Scientist: What is the target, and where does the binder sit?

Colleague: It is a protein-serine/threonine phosphatase, possibly just one domain. The binder, a nanobody, covers a site made largely of loops, with exposed aromatic side chains and a cluster of aspartates.

Scientist: Here is the target sequence: MKGLFLTHCGQVRNHNEDAGGVFENKSKQPIAIIADGMGGHQAGDVASMLAVDNIKNRWEETEQVENTDEIEQWFQQTIKETNEQIFQKSQENKQLEGMGTTLVAVVIIGDSLTIAHIGDSRLYIARGSQVEQLTEDHSFVNELVKRGEITEGDAEVHPYKNYIIRALGTDAKVDTDVKTLTWQAGDRLLLCSDGLSDKLSQTELAQHITADNEMDEIGRQLVDLANQRGGEDNISLILITHDGSGSEAGEPA

And here is the starting nanobody: QVQLQESGGGLVMTGGSLRLSCAVSGRTGSIKDIAWFRQAPGKEREFVSGMQWARSGPYSADSVKDRFTISRDKTKNTVYLQMNSLKPEDTAVYYCAAASKPNPWGFDKADGWDYWGQGTQVTVSS

The two are predicted to dock like this:
């Protein structure tokens, strides 16, 4: 498994309130995390950094984990505790009031992906020439689409298209979407904040992610294109490639 | 308790611009959403533009989405409505509103908002 994290402030914002990275536990089992921070007076970078740091530190304390039910429970507990820490800090400091963050994270154990998600940051899987979004945005318009009240086309132009309905740290409690899937050799993962996914269609993401290029070239091309198309928001992504033998990075020589 | 104080209204020619301000004070940490509404004489208050307090991405009514922009000064607890390309039908009293327990299925309904300012008059002449 190879992972690449890229982040860019964008063309408009003065600060980068996204955080993320790829980290390993004591047995070299990876977790990938992106958090898109929000709040006044740079409070969003406090929230996103707290989320990433707490989850990273808790993962780094684990040893070899093989049971995906245990990973799902670990995510639920760790994120509940992370939510409480962000919320408590926001109550203790007036400049941090209302801070929060999105969260998209994946633990990779062999051929298993365990995904945790809050908000509108996304995880995609690329297989062959196709890309599929594995997360469902916690947005108002996505709820309307799911209820059959509007179409997906209506959602793209809806006056409330930017409204999210869940975030980490903004309330005392939060619901986290957690699920486990399989992936196989040749698959690639993309985690991203909405600074990327607002600028590139799923078809365009598929074209870049499945190209025969090095991951660092793919990542840079994606960031550059999002910036060329306005760069109104912070842009963050993680690219991960399955190398055919579970959680190990790279191909055997 | 949250207090809202609008300012910046006035008389403007068709095609002109105004920037409204809403000063937010009191227990601002309880606010989740903030918005602008307007009310023309003899009509109900109608939603204009809003934002989640913590996020920078606005949402606006279709009739104004290309002309009006809500924004927030994070350092001053002040919310703005930048109104461009004003038309006579934009004539109304403009209200700032805040919610601590928002209902996103009812953004456009005044009864979903907990706190209101006194309003500021905008008049667009031909």
């Amino acid at each position: 498994m190879k992972g690449l994290f890229l982040t860019h402030c964008g063309q408009v914002r003065n600060h980068n309130e996204d955080a993320g990275g790829v980290f390993e536990n004591k047995s070299k089992q990876p977790i990938a995390i992106i958090a898109d921070g929000m709040g006044g007076h740079q409070a969003g970078d406090v929230a996103s950094m707290l989320a990433v740091d707490n989850i990273k530190n808790r993962w780094e304390e684990t040893e070899q984990v093989e049971n995906t039910d245990e990973i799902e429970q670990w995510f639920q507990q760790t994120i509940k505790e992370t939510n409480e820490q962000i919320f408590q800090k926001s109550q203790e400091n007036k400049q941090l009031e209302g801070m929060g963050t999105t969260l998209v994270a994946v633990v990779i154990i062999g051929d298993s992906l365990t995904i945790a998600h809050i908000g509108d940051s996304r995880l995609y899987i690329a297989r062959g020439s196709q890309v599929e979004q594995l997360t469902e945005d916690h947005s108002f318009v996505n709820e309307l689409v799911k209820r059959g009240e509007i179409t997906e086309g209506d959602a793209e132009v809806h006056p409330y298209k930017n409204y999210i309905i869940r975030a980490l740290g903004t309330d005392a409690k939060v619901d986290t979407d957690v699920k486990t899937l399989t992936w196989q050799a040749g698959d690639r993962l993309l985690l991203c904040s909405d600074g990327l996914s607002d600028k590139l269609s799923q078809t365009e993401l598929a074209q870049h992610i499945t190209a025969d290029n090095e991951m660092d070239e793919i990542g840079r091309q994606l960031v550059d294109l999002a910036n060329q198309r306005g760069g109104e928001d912070n842009i963050s992504l993680i690219l991960i490639t399955h190398d055919g033998s579970g959680s190990e990075a790279g191909e055997p020589a | 308790q949250v207090q809202l104080q609008e300012s910046g209204g006035g008389l403007v020619m068709t095609g002109g611009s105004l920037r409204l301000s809403c000063a937010v004070s009191g227990r601002t940490g309880s606010i989740k959403d903030i918005a602008w509404f307007r009310q023309a004489p003899g009509k109900e208050r109608e939603f204009v533009s809003g934002m989640q307090w913590a996020r920078s991405g606005p949402y606006s009514a279709d009739s104004v989405k290309d002309r009006f922009t809500i924004s927030r000064d994070k350092t001053k607890n002040t919310v703005y409505l930048q109104m461009n390309s004003l038309k006579p039908e934009d004539t109304a009293v403009y209200y700032c509103a805040a919610a601590s327990k928002p209902n996103p299925w009812g953004f456009d309904k005044a009864d979903g908002w907990d706190y209101w300012g006194q309003g500021t008059q905008v008049t667009v002449s031909s």

Colleague: Numbering runs sequentially along each chain, with no antibody scheme. All structures and binding effects are computed rather than measured, so they may be mistaken.

Scientist: What happens with D33L in the binder's CDR1 and G57A in CDR2?

Colleague: This candidate is less likely to bind, by the model. In the parent sequence, our best design so far, D33 hydrogen-bonds to the target's Y163 and lies against it, while G57 only grazes the target's N162. Leucine cannot make that bond, but the candidate has no reliable placement, so the cause is uncertain.

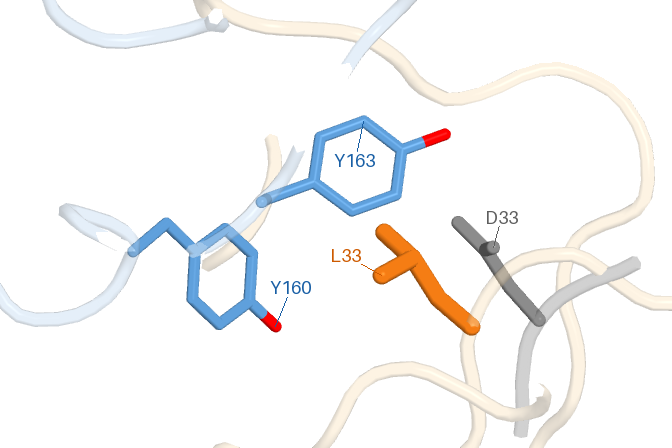
D33L near target Y160 and Y163, with the old side chain gray, the new one orange and target residues blue. Dashes in these pictures mark polar contacts in a single prediction; the description keeps to bonds found in a majority of the models.

Scientist: And A54L in CDR2 with F107L in CDR3?

Colleague: They are predicted to stabilize the complex, and both join the parent sequence. L54 keeps alanine's contact with target M38 and its backbone hydrogen bond to G39, while reaching I164 and T170. L107 touches target Y163 as well as Y160. Either leucine could be improving the nonpolar fit.

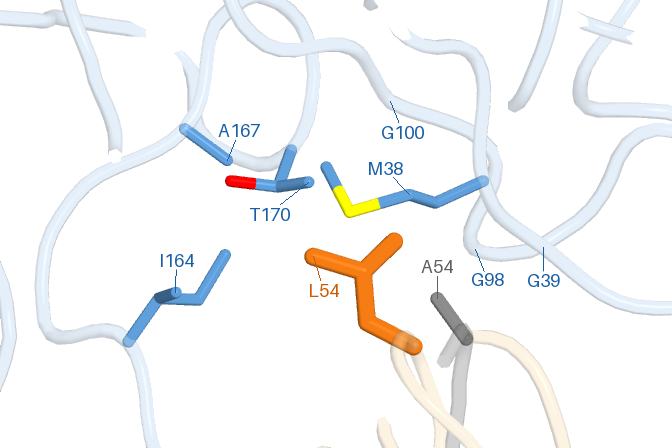
A54L with target M38, G39, I164 and T170.

Scientist: What about P104M in CDR3?

Colleague: It is predicted to be harmful, so proline stays. Methionine still meets target F140 and I165 but trades Y163 for E143. Binder Q52 and L54 gain contacts, evidently without compensating. Proline's compact ring may fit the aromatic surface better and steady the loop.

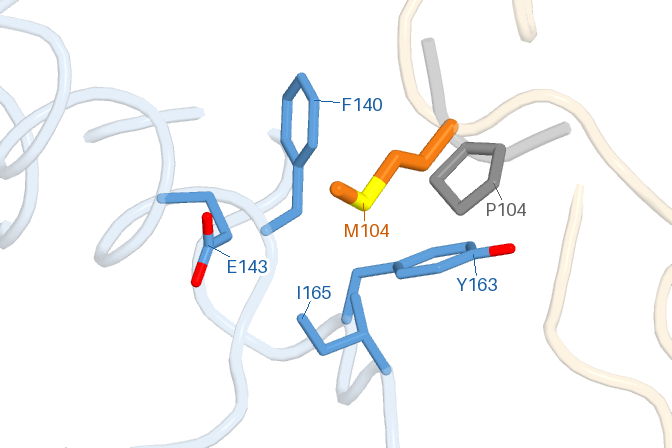
P104M with target F140, E143, Y163 and I165.

Scientist: How does G57S do?

Colleague: The model makes it more likely to bind, and it is kept. Glycine has no lasting contact, whereas serine rests against target N162. Nearby, binder R55 adds a salt bridge to target D36. Serine's smaller range of backbone shapes may help settle CDR2.

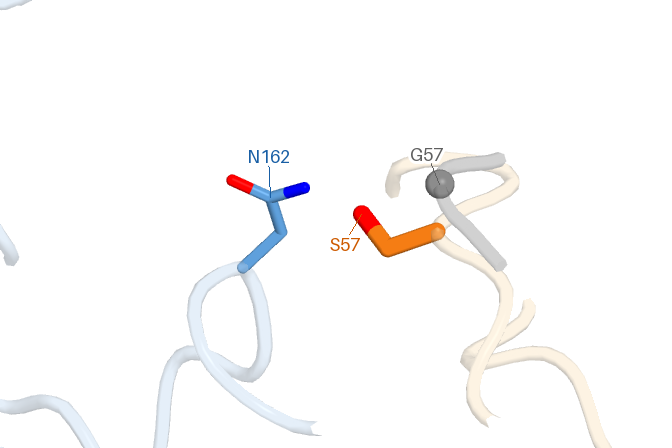
G57S beside target N162.

Scientist: Suppose we make L54G and S57G together.

Colleague: That is predicted to destabilize the complex, so the parent sequence stands. G54 retains the backbone bond to target G39 but leaves M38 and T170, and G57 leaves N162. Binder S56 gains a hydrogen bond to target R13, while R55 loses D36. The glycines probably cost both packing and rigidity.

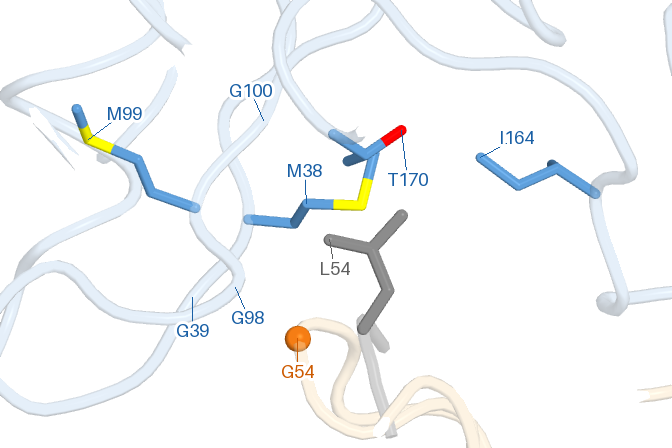
L54G with target M38, G39 and T170.

Scientist: What does D33Q do?

Colleague: It is predicted to be very harmful and is dropped. Glutamine still touches target Y163, but the hydrogen bond disappears. Binder Y59 and P104 also lose Y163, and W105 loses target F140 while picking up E149. I infer that the short aspartate holds Y163 where other binder residues can gather around it.

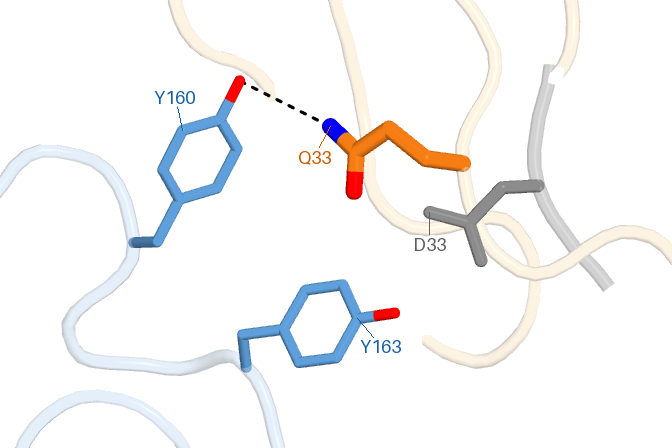
D33Q near target Y160 and Y163.

Scientist: How about Y59W in CDR2 with P102L in CDR3?

Colleague: The pair is predicted to be helpful and enters the parent sequence. W59 offers a broader ring to the same target tyrosines, Y160 and Y163. P102 only brushes Y163, whereas L102 nestles against it and I165. Binder R55 gains a hydrogen bond to N162's backbone, though S57's contact there fades and K32 loses its bond to target T170. Greater nonpolar burial, from either substitution, is a plausible cause.

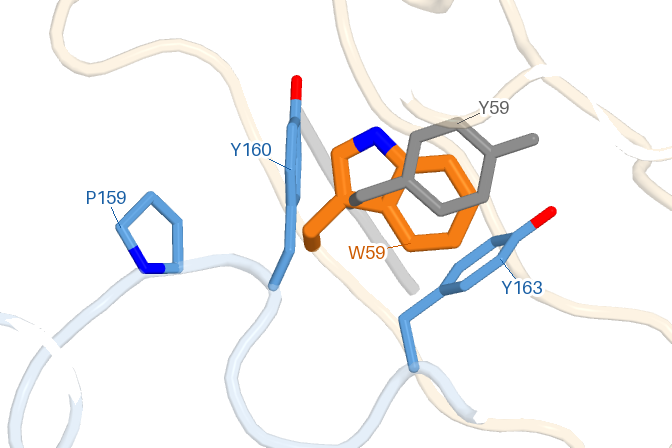
Y59W with target P159, Y160 and Y163.

Scientist: And W59V with L107Y?

Colleague: By the model, this candidate is less likely to bind, and neither change stays. V59 touches target P159 and Y160 but no longer Y163. Y107 meets Y160 and Y163, just as leucine does. Losing the large ring at 59 may matter, though Y107 could also contribute.

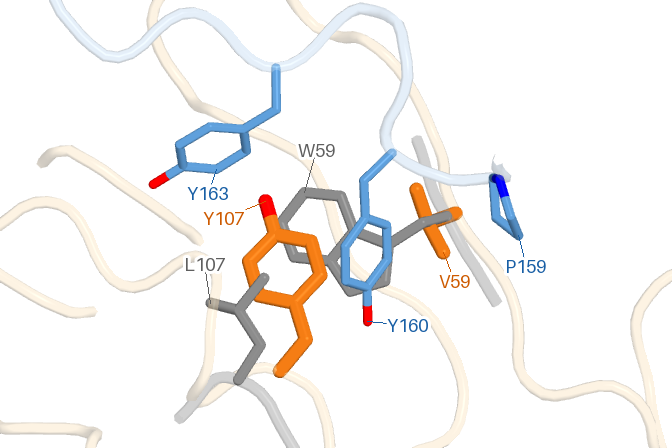
W59V and L107Y with target P159, Y160 and Y163.

Scientist: What comes of L54F with W105Y in CDR3?

Colleague: They are predicted to destabilize the complex and are set aside. F54 adds target I164 and A167 to leucine's contacts. W105 spans the target's helical F140, E143 and R147; tyrosine gives up E143 and hydrogen-bonds to R147. Elsewhere, binder K32 and S57 regain contacts while R55 and K74 lose some. Touching more residues need not mean fitting better.

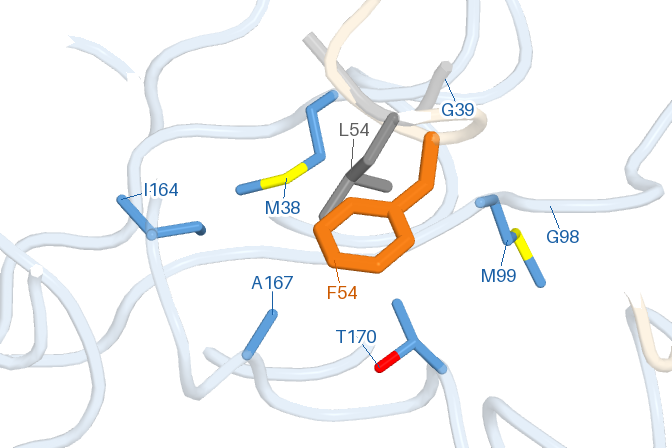
L54F with target M38, I164, A167 and T170.

Scientist: And L54S alone?

Colleague: It is predicted to be harmful, so leucine remains. Serine keeps target M38 and the backbone bond to G39 but falls short of T170. With nothing else substituted, this suggests the spot prefers a larger, nonpolar side chain.

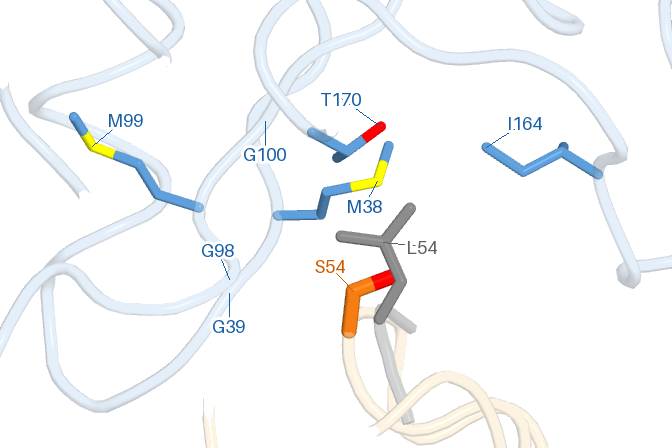
L54S with target M38, G39 and T170.

Scientist: What if L54G comes with W59Y?

Colleague: That candidate is much less likely to bind, by the model, and is discarded. G54 loses target M38 and T170, and binder R55 loses its bond to N162's backbone. Y59 still meets Y160 and Y163, with a smaller ring. Both substitutions remove nonpolar surface, so they may share the cost.

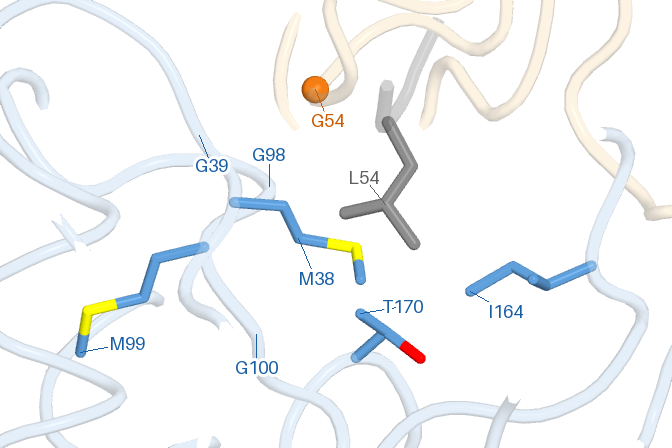
L54G near target M38, I164 and T170.

Scientist: How do P104V and W105F fare?

Colleague: They are predicted to destabilize the complex greatly, and the parent sequence holds. Valine keeps proline's target partners, F140 and Y163, while F105 exchanges E143 for L144. Binder S57 and W59 gain hydrogen bonds as R55 loses one. These contacts hardly explain so large a drop; proline's rigidity or tryptophan's breadth may be missed.

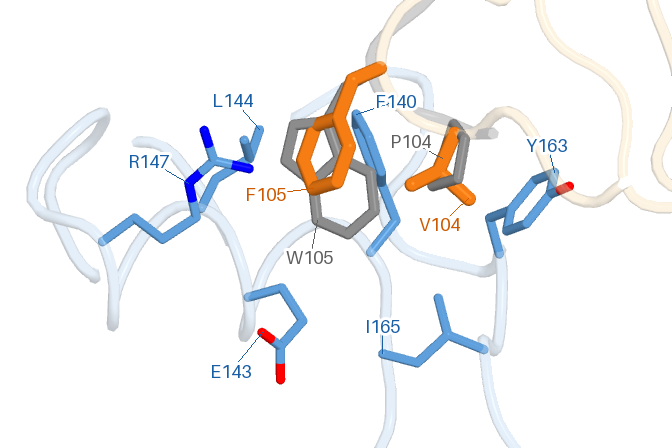
P104V and W105F with target F140, E143, L144, R147 and Y163.

Scientist: What about L54I with P104A?

Colleague: The combination is predicted to be harmful and is not kept. I54 holds target M38 and G39 but misses T170. A104 retains F140 and loses Y163. Both give up contact, so this candidate cannot tell us which matters.

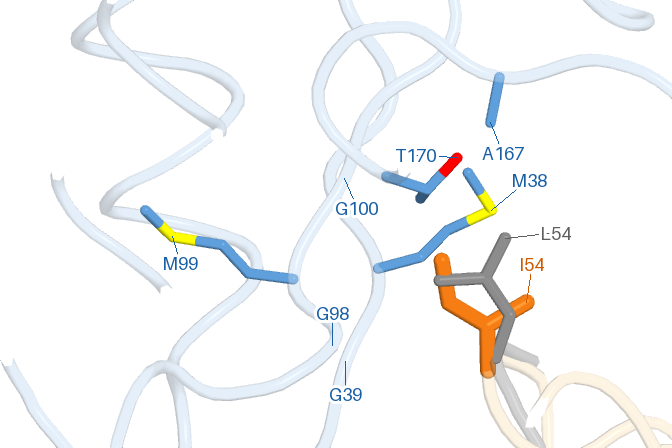
L54I with target M38, G39 and T170.

Scientist: And G29S in CDR1 with R55T in CDR2?

Colleague: Together they are predicted to be harmless, with no clear gain, so the parent sequence is unchanged. Threonine gives up arginine's salt bridges to target D36, D120 and D194, along with M38 and N162, keeping only I164. S29 preserves the backbone bond to target E97 and adds packing there, while binder K32 and K74 gain hydrogen bonds. Those gains may offset the loss, or the salt bridges may barely repay the cost of stripping water from the charges.

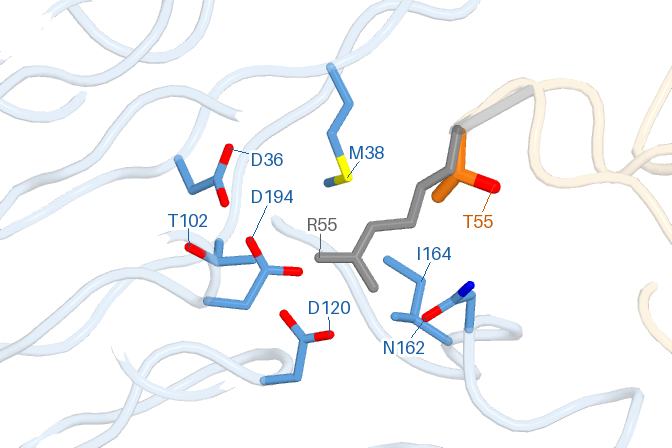
R55T with target D36, D120, I164 and D194.

Scientist: What does L54I do alongside W113Y in CDR3?

Colleague: This pair is predicted to stabilize the complex, and both are carried forward. Again I54 keeps target M38 and G39 without T170, and neither residue at 113 has a lasting target contact. The contacts don't explain the gain. Isoleucine is evidently tolerated, which points toward P104A in the earlier pairing.

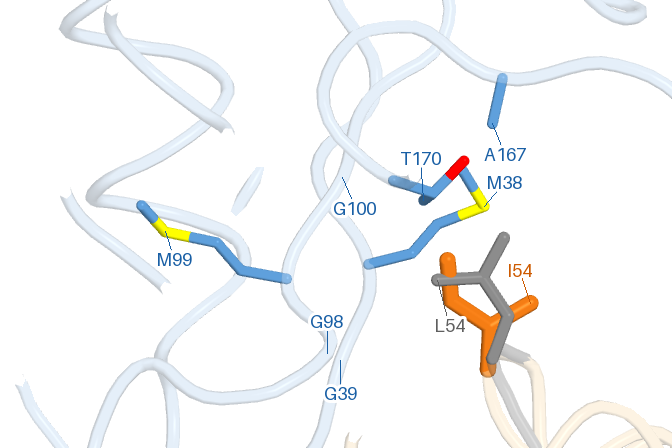
L54I near target M38, G39 and T170.

Scientist: And S57G with W105F?

Colleague: They are predicted to be very harmful and are left out. Position 57 loses an already faint touch on target N162, and F105 again swaps E143 for L144. W105F appears in both this steep drop and the earlier one, which implicates it, although it never comes alone.

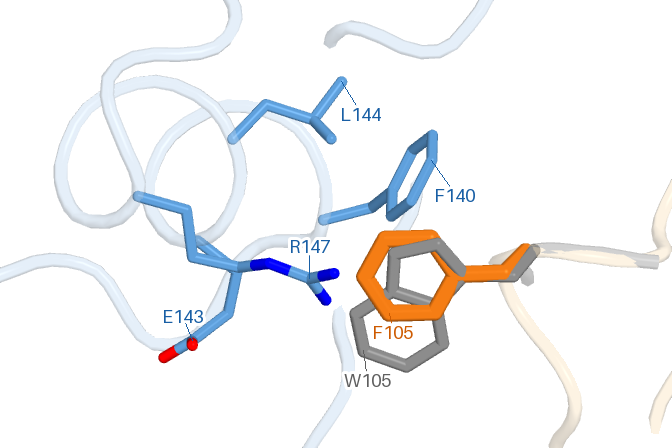
W105F with target F140, E143, L144 and R147.

Scientist: So which design is best overall?

Colleague: The one carrying A54I, G57S, Y59W, P102L, F107L and W113Y. By the model it is far more likely to bind than the start, and its interface is confidently placed. Its sequence is: QVQLQESGGGLVMTGGSLRLSCAVSGRTGSIKDIAWFRQAPGKEREFVSGMQWIRSSPWSADSVKDRFTISRDKTKNTVYLQMNSLKPEDTAVYYCAAASKLNPWGLDKADGYDYWGQGTQVTVSS

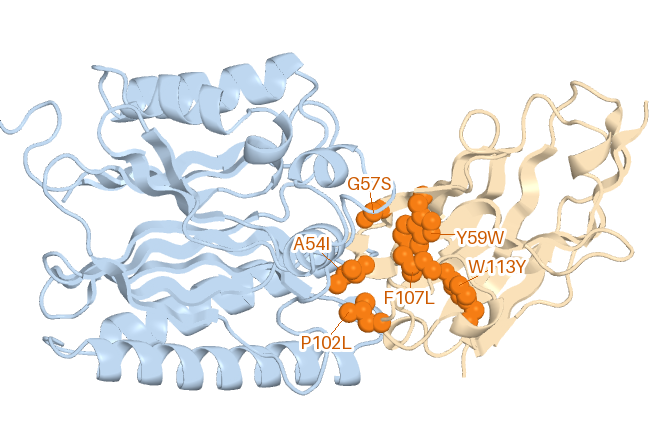
The whole final complex, with the target pale blue, the binder pale orange and side chains that differ from the start as orange spheres.

Scientist: What does this target want from a binder?

Colleague: The predictions favor surrounding target Y163 and its neighbour Y160. Binder D33 supplies a hydrogen bond to Y163, while a large aromatic at 59 and leucines at 102 and 107 supply nonpolar cover, though those three are only judged in combinations. Proline at 104 and tryptophan at 105 suit the patch around target F140.

At binder position 54, the predictions favor leucine or isoleucine against target M38, with the backbone bonded to G39, and at 57 serine over glycine. R55 pairs with the target's aspartates but appears replaceable, at least alongside G29S. They argue against replacing D33 or P104, shrinking W59 or W105, and putting glycine or serine at 54.